Tuning a minibinder against a bacterial SCP2 domain-containing protein

Our starting design is an 85-residue minibinder that rests its first and third helices against a bacterial SCP2 domain-containing protein. Every structure and binding effect here is predicted by computer, not measured.

Target sequence: MSTFPSLDYVQALRAHCNSLEPFNKATEWADVNLVLTFGEKRFWLKVYRGQIIDVMEYLPMSNAFGYRVVVSGQEDAWRDLMSGTKSWALLSTGRITIDGDLLEANRIHEALCLLVESLADVPEEK

Starting binder: MDRILRVLAFYLNGFRGSGVKSLEELKFQVRFAAYIIKFLVDAGLISKEDGKELSRNYARYILSKFGASEEEIEKTLEKIDKYFD

Predicted structure:
């Protein structure tokens, strides 16, 4: 079941991103952990050598895995993206934000953009 | 076109007034960003409509975040709009 926002949905998002050659190229040398926040739901993603290789629900008390980058937005911003609102419009209005280690975020900026935009390509399954 | 807009929006989102000492300096920074975006529009690299929207979005986001009044924001947006006339 891939209802947004669920771990199953994020696994579908992972599979979609991993199928994209531009994502594979943008993360070819990556070794970075990030948190993807959908309102109050937070997901940890590990990006390693061209792939998102692991995903889990992120809980603050279990942060032993660490992360360097946070991509955040309220659920309505993400649903607008899924409905066709352009990613650059959501970023420029601050409805979606990128925080944390900005040098690391800049290193993989194309992958972060592709990750955000992939929500428009991964349908919610009810 | 969309790639340039994505890169600009990404970097503007990451650069959020660090080191700014006053609201007046921030007003200058958002107008300067709009001027750079205008140059990209004039060079044909992004459309006028998208460049204007990006410039207005960034200015409103940043000025609101740092406590500018709606009147101050609208005055700044008015100046930005003239870049794209």
């Amino acid at each position: 079941m891939s209802t947004f926002p669920s771990l199953d949905y994020v696994q579908a998002l992972r599979a979609h991103c991993n199928s994209l050659e531009p994502f594979n190229k943008a993360t070819e040398w990556a070794d970075v952990n990030l948190v993807l926040t959908f309102g109050e739901k937070r997901f940890w993603l590990k990006v390693y050598r061209g792939q998102i290789i692991d995903v889990m629900e992120y809980l603050p008390m279990s942060n032993a895995f660490g992360y360097r980058v946070v991509v955040s937005g309220q659920e309505d911003a993400w649903r607008d993206l899924m409905s066709g609102t352009k990613s650059w419009a959501l970023l420029s209005t601050g409805r979606i934000t990128i925080d944390g280690d900005l040098l690391e975020a800049n290193r993989i900026h194309e992958a972060l953009c592709l990750l955000v935009e992939s929500l428009a390509d991964v349908p919610e399954e009810k | 076109m969309d790639r340039i807009l994505r890169v600009l929006a990404f970097y503007l989102n990451g650069f959020r007034g660090s080191g700014v000492k006053s609201l007046e300096e921030l007003k200058f920074q958002v107008r300067f960003a709009a001027y750079i975006i205008k140059f990209l529009v004039d060079a044909g690299l992004i459309s006028k409509e998208d460049g204007k929207e990006l410039s207005r979005n960034y200015a409103r986001y940043i000025l609101s975040k740092f406590g500018a009044s709606e009147e101050e924001i609208e005055k700044t947006l008015e100046k930005i709009d003239k870049y794209f006339d």

Target residues are always labelled as such; all others are the binder's. From helix 1, F10 sits in a largely hydrophobic patch and N13 hydrogen-bonds to the target backbone. Helix 3 runs past target S92, T93 and G94, and both helices touch target W88.

1. Y11 lies against target N106, and E53 against target W88. Do Y11F and E53I help or harm binding? Result: They harm predicted binding. F11 touches target N106 and H109, and I53 still meets target W88. Losing the hydroxyl or the charge may cost something, but the contacts do not explain the drop.

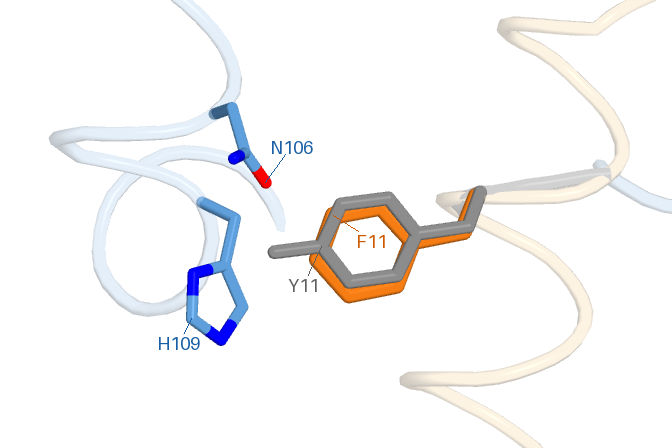
Y11F beside target N106 and H109, with the old side chain gray, the new one orange and target residues blue. Dashes in these pictures mark polar contacts in a single prediction; the text counts only contacts that most of the models share.

2. On helix 1, V7 grazes target H109, while A9 nestles against target W88 and L91. Does the V7I, A9L variant outperform the starting design? Result: No, it is predicted to do far worse, and no reliable bound arrangement emerges. Leucine may be too large for alanine's space, though V7I could contribute.

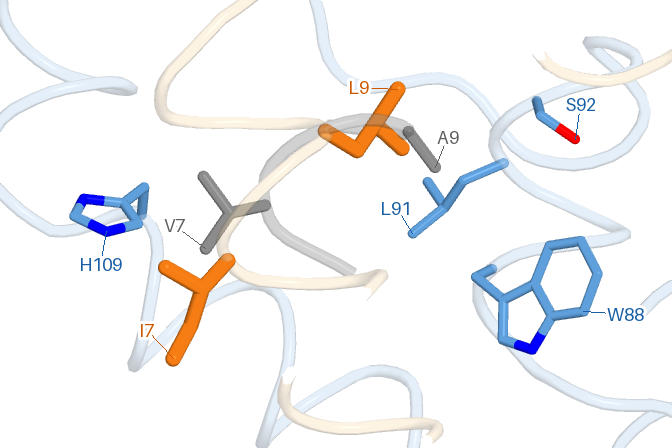
A9L and V7I with target W88, L91, S92 and H109.

3. V7 only brushes target H109, and K65 on helix 3 has no lasting target contact. Do V7S and K65E compromise binding? Result: No, predicted binding improves, and both are carried forward. S7 also just brushes target H109 and E65 stays off the interface, but Y11 gains contact with target H109, and R16 with target T97. A smaller residue at 7 may let helix 1 settle, or the charge reversal may matter.

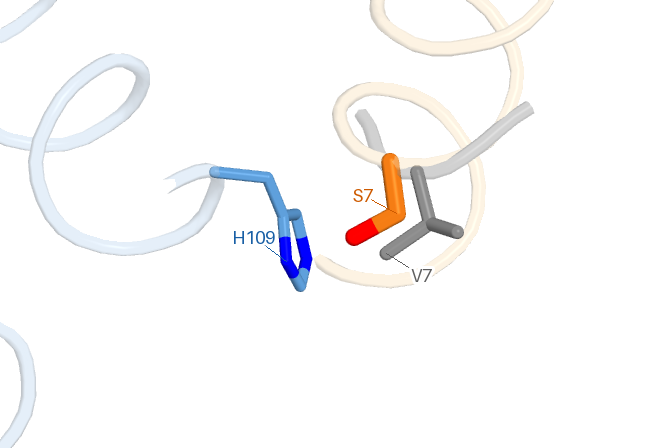
V7S beside target H109.

4. L5 touches target W88, and F10 sits among target I98, A105, H109, L112 and C113. Are L5I and F10W a help or a harm? Result: Neither, really; predicted binding is about level, and neither is kept. I5 holds its contact, and W10 reaches target V71, L91 and V116, while R6 stops packing against target E117. The patch apparently has room for a larger ring.

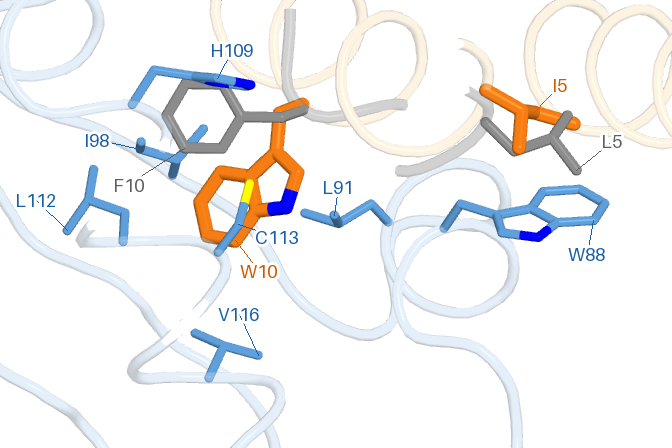
F10W and L5I with target W88, L91, I98, H109, L112, C113 and V116.

5. Y11 touches target N106 and hydrogen-bonds to target H109. R16, in the loop after helix 1, meets target T97, bonds to the backbone of target I98 and forms a salt bridge with target D99. Do Y11L and R16L beat the best design so far? Result: No, they underperform in the prediction. L11 merely rests on target H109, and L16 has no steady partner. The likely cost is the polar bonding that leucine cannot supply.

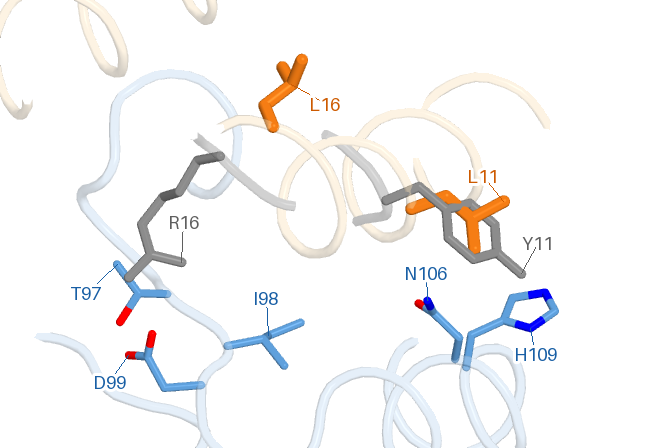
Y11L and R16L with target T97, I98, D99, N106 and H109.

6. D50 and E53, on helix 3, both lean on target W88. Do D50E and E53A weaken binding? Result: No, predicted binding roughly matches the best design so far, which stays. A53 still touches target W88, E50 hardly does, and F10 loses target A105. The charge at 53 seems dispensable here.

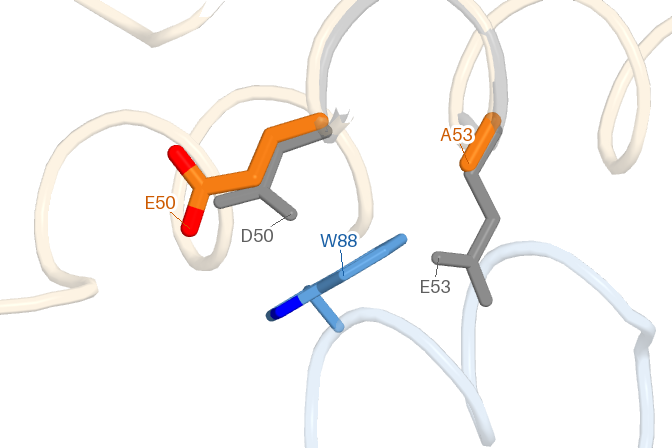
E53A and D50E beside target W88.

7. N13 hydrogen-bonds to the backbone of target L91, I96 and I98, while Y11 meets target N106 and H109. Do Y11N and N13L help or hurt? Result: They hurt predicted binding badly, leaving no dependable placement. Leucine's side chain cannot hydrogen-bond, so it would probably strand those backbone groups; losing the ring at 11 may add to the damage.

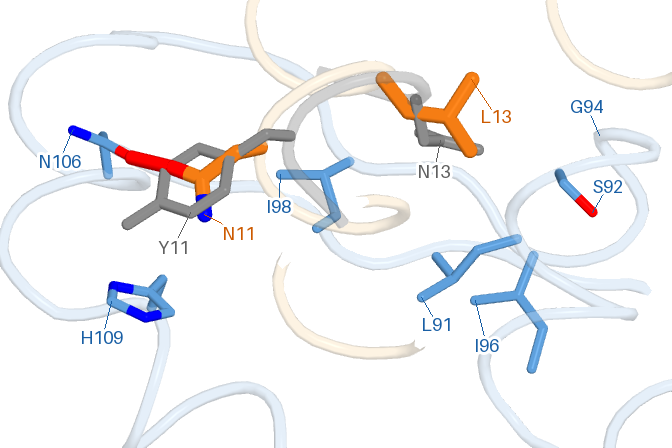
N13L and Y11N with target L91, I96, I98, N106 and H109.

8. L5 contacts target W88, and R16 engages target T97, I98 and D99. Does the L5F, R16W variant come out ahead? Result: No, it is predicted to fall far behind, with its position on the target uncertain. Tryptophan cannot form arginine's salt bridge, and phenylalanine may crowd target W88; either could be responsible.

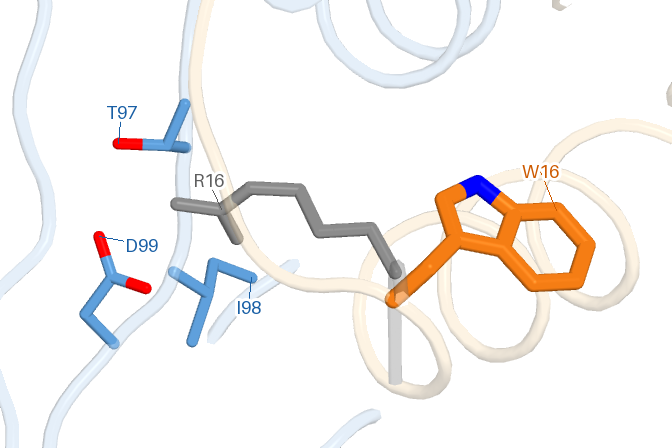
R16W with target T97, I98 and D99.

9. R3 on helix 1 forms a salt bridge with target E110, and Y61 on helix 3 covers target T93 and G94. Do R3H and Y61N compromise binding? Result: Yes, computed binding is worse. H3 scarcely reaches target E110, and N61 retains only target T93. Both shorter side chains give up contact, so both plausibly contribute.

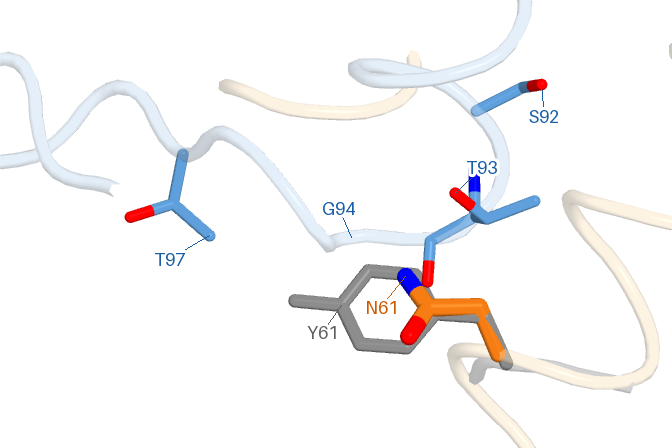
Y61N with target S92, T93, G94 and T97.

10. L5 rests on target W88, and Y58 on helix 3 skims target S92. Do L5I and Y58F help or harm? Result: They help predicted binding, and both are kept. I5 stays on target W88, the backbone of F58 hydrogen-bonds to that of target S92, and S7 settles against target H109. D2 loses its salt bridge to target K86, and F10 its contact with target A105. Removing the hydroxyl may let helix 3 sit closer, although neither mutation is tested alone.

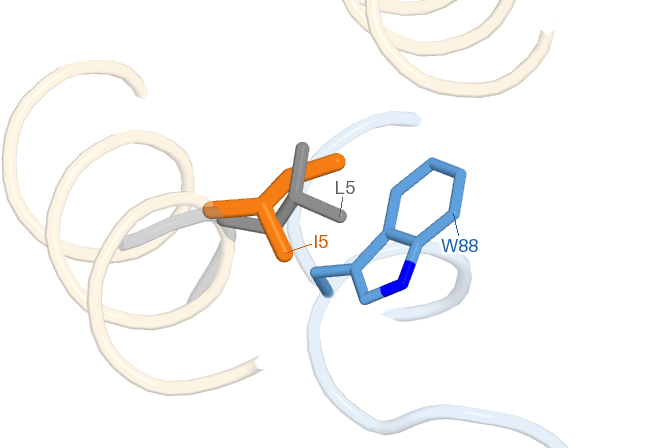
L5I beside target W88.

11. G14 on helix 1 lies just within reach of target I98 and L102, while I37 on helix 2 has no steady target contact. Do G14Q and I37T outperform the best design so far? Result: Yes, they are predicted to, and both are carried forward. Q14 lies against target L102 and hydrogen-bonds to its backbone. That may outweigh A9 losing target L91 and F10 losing target H109 and L112, though I37T could act indirectly.

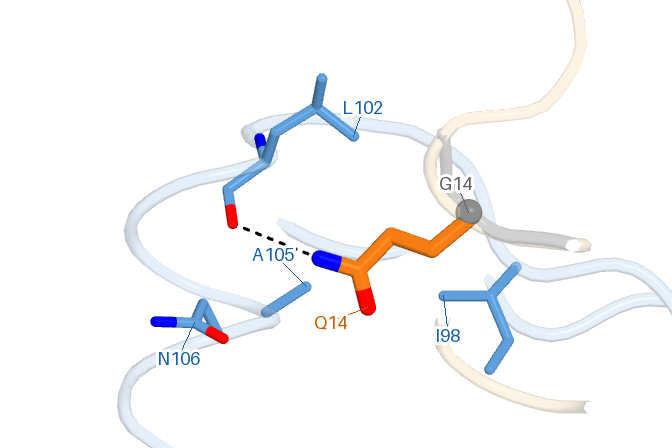
G14Q with target I98, L102, A105 and N106.

12. On helix 3, L54 touches target W88, while N57 hydrogen-bonds to target S92 and contacts target T93. Do L54Y and N57Q set binding back? Result: Yes, severely in the prediction, and no convincing complex forms. Both replacements are larger, which suggests little spare room along this face.

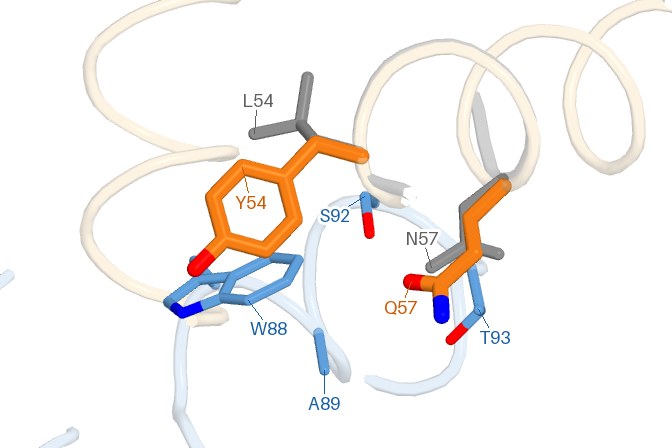
N57Q and L54Y, overlaid on the earlier design's pose, with target W88, A89, S92 and T93.

13. A9 sits against target W88, and Y61 against target T93 and G94. Are A9Q and Y61M helpful or harmful? Result: Very harmful to predicted binding, with no trustworthy bound structure. As in variant 2, position 9 grows, so crowding is a reasonable suspicion.

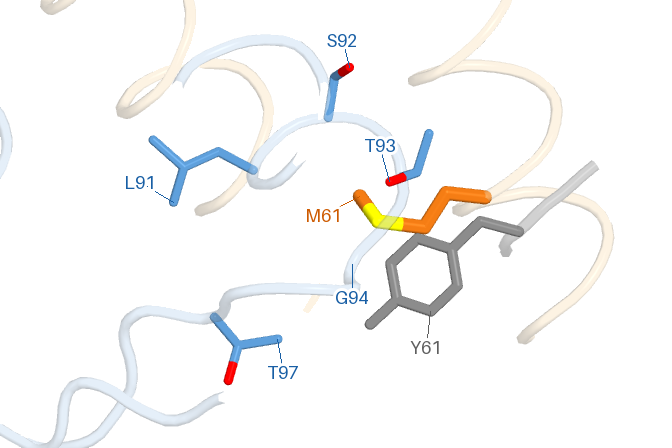
Y61M with target L91, S92, T93, G94 and T97.

14. Q14 bonds to the backbone of target L102, a residue that F15 also touches. Do Q14G and F15Y surpass the best design so far? Result: No, predicted performance is on par, and neither is adopted. G14 gives up that bond, but Y15 hydrogen-bonds to target N106, and A9 and F10 recover the contacts lost in variant 11. The gains and losses may cancel.

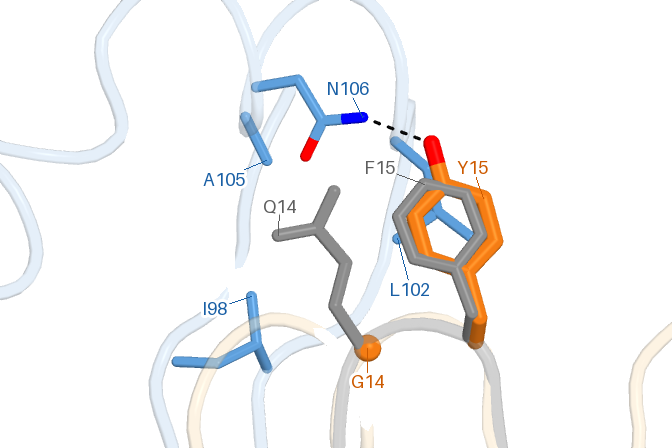
Q14G and F15Y with target I98, L102, A105 and N106.

15. Q14 holds target L102, and Y61 spans target T93 and G94. Do Q14R and Y61V compromise binding? Result: Yes, the predicted loss is large. R14 hydrogen-bonds to target N106 and H109 instead of the backbone of target L102. V61 misses target G94, and F58 loses its bond to target S92. New bonds on helix 1 apparently cannot offset these losses.

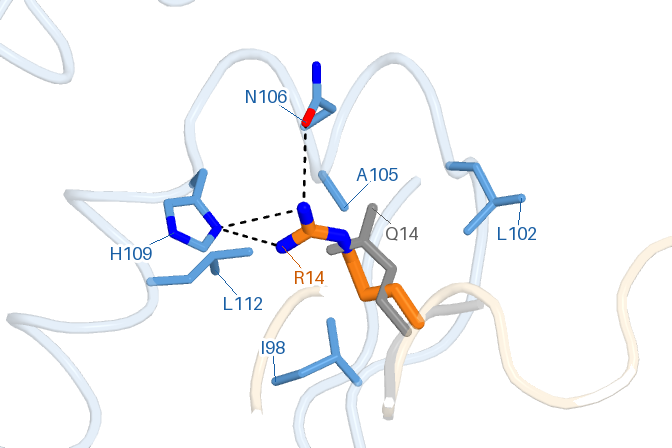
Q14R with target I98, L102, A105, N106, H109 and L112.

16. D2 on helix 1 now only grazes target K86, and D50 touches target W88. Do D2E and D50E help or harm? Result: They greatly harm predicted binding, and the binder cannot be placed reliably. The charges are unchanged, and the contacts offer no explanation. Variant 6 tolerates D50E, but alongside E53A in an earlier design, so we cannot simply blame D2E.

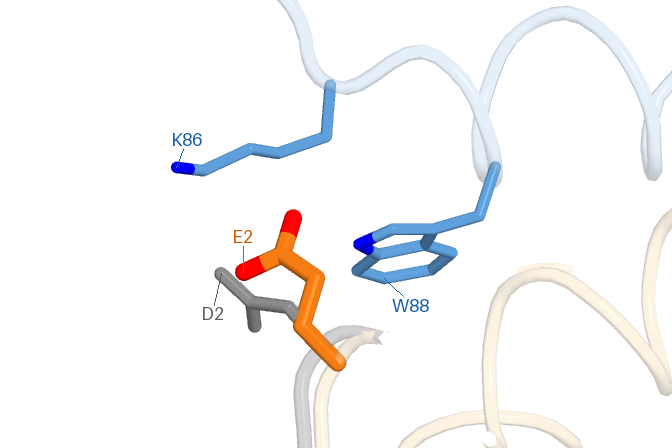
D2E with target K86 and W88.

17. R6 on helix 1 forms salt bridges with target E110 and E117, and N57 hydrogen-bonds to target S92. Does the R6K, N57L variant do better? Result: No, it is predicted to do much worse. K6 bridges only to target E117, L57 touches target A89 and T93 without the hydrogen bond, and R16 loses its bond to target I98. This thinner polar network probably matters: lysine keeps arginine's charge but lacks its broad, branched tip.

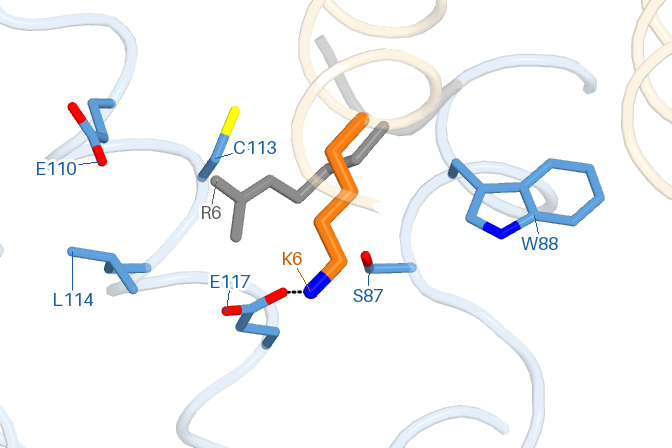
R6K with target W88, E110, C113 and E117.

18. S55 on helix 3 makes no lasting target contact, while Y61 covers target T93 and G94. Do S55V and Y61M impair binding? Result: Yes, modelled binding declines. V55 stays off the interface and M61 touches target S92, T93 and G94, so the contacts give no clear reason; perhaps a flat ring suits this surface better. Because a complex still forms with M61, A9Q looks the likelier main culprit in variant 13.

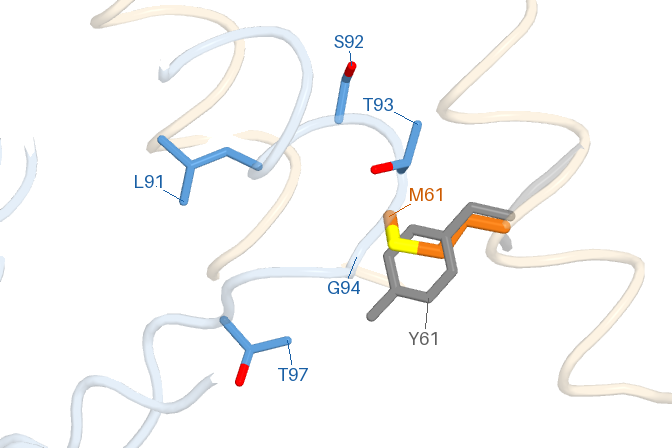
Y61M with target L91, S92, T93, G94 and T97.

19. N13 bonds to the backbone of target L91, I96 and I98, and L54 lies on target W88. Do N13M and L54K help or hurt? Result: They hurt predicted binding greatly, and no credible placement remains. Methionine lacks asparagine's amide, and lysine brings charge to a hydrophobic contact; either might disrupt the interface.

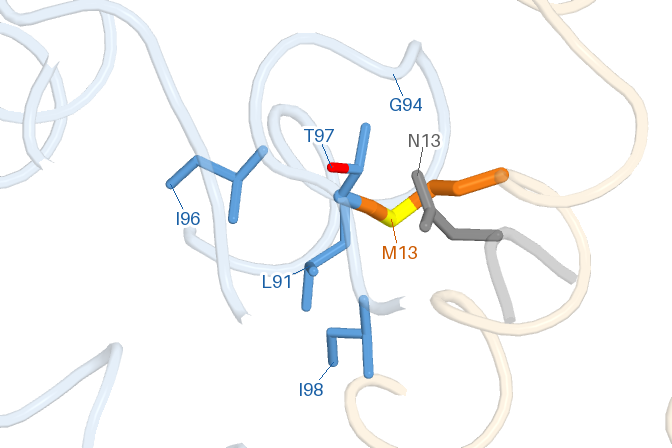
N13M with target L91, G94, I96, T97 and I98.

The best design overall is variant 11, carrying L5I, V7S, G14Q, I37T, Y58F and K65E. It is predicted to bind far better than the start, and its interface is modelled with confidence.

Final binder: MDRIIRSLAFYLNQFRGSGVKSLEELKFQVRFAAYITKFLVDAGLISKEDGKELSRNFARYILSEFGASEEEIEKTLEKIDKYFD

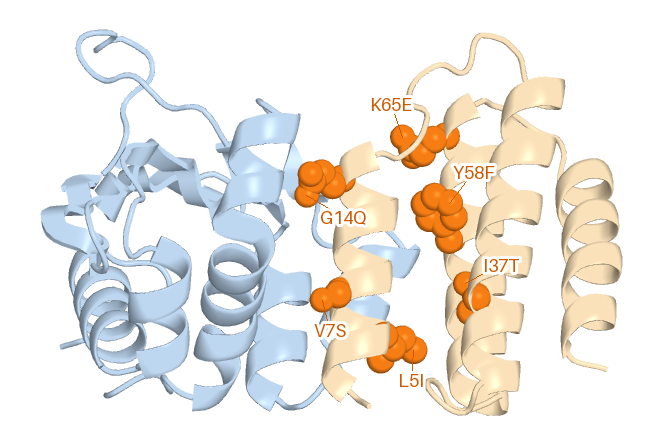
The final complex, with the target pale blue, the binder pale orange and side chains that differ from the start as orange spheres.

So what does this target want? Mutations come in pairs here, so each position's role is an inference. Along helix 1 and its loop, the predictions favor an aromatic residue at 10 for the hydrophobic patch, asparagine at 13 for the target backbone, and arginines at 3, 6 and 16 for target E110, E117 and D99. They also favor a small serine at 7 and tyrosine at 11 near target H109, with a neutral hydrogen-bonding side chain at 14 or 15.

Around target W88, the predictions favor compact hydrophobic residues: I5, A9 and L54. Along target S92 to G94, they favor N57, F58 and Y61. They disfavor added bulk at 9, hydrophobic replacements at 13, 16 or 57, a larger or charged residue at 54, and loss of the ring at 61.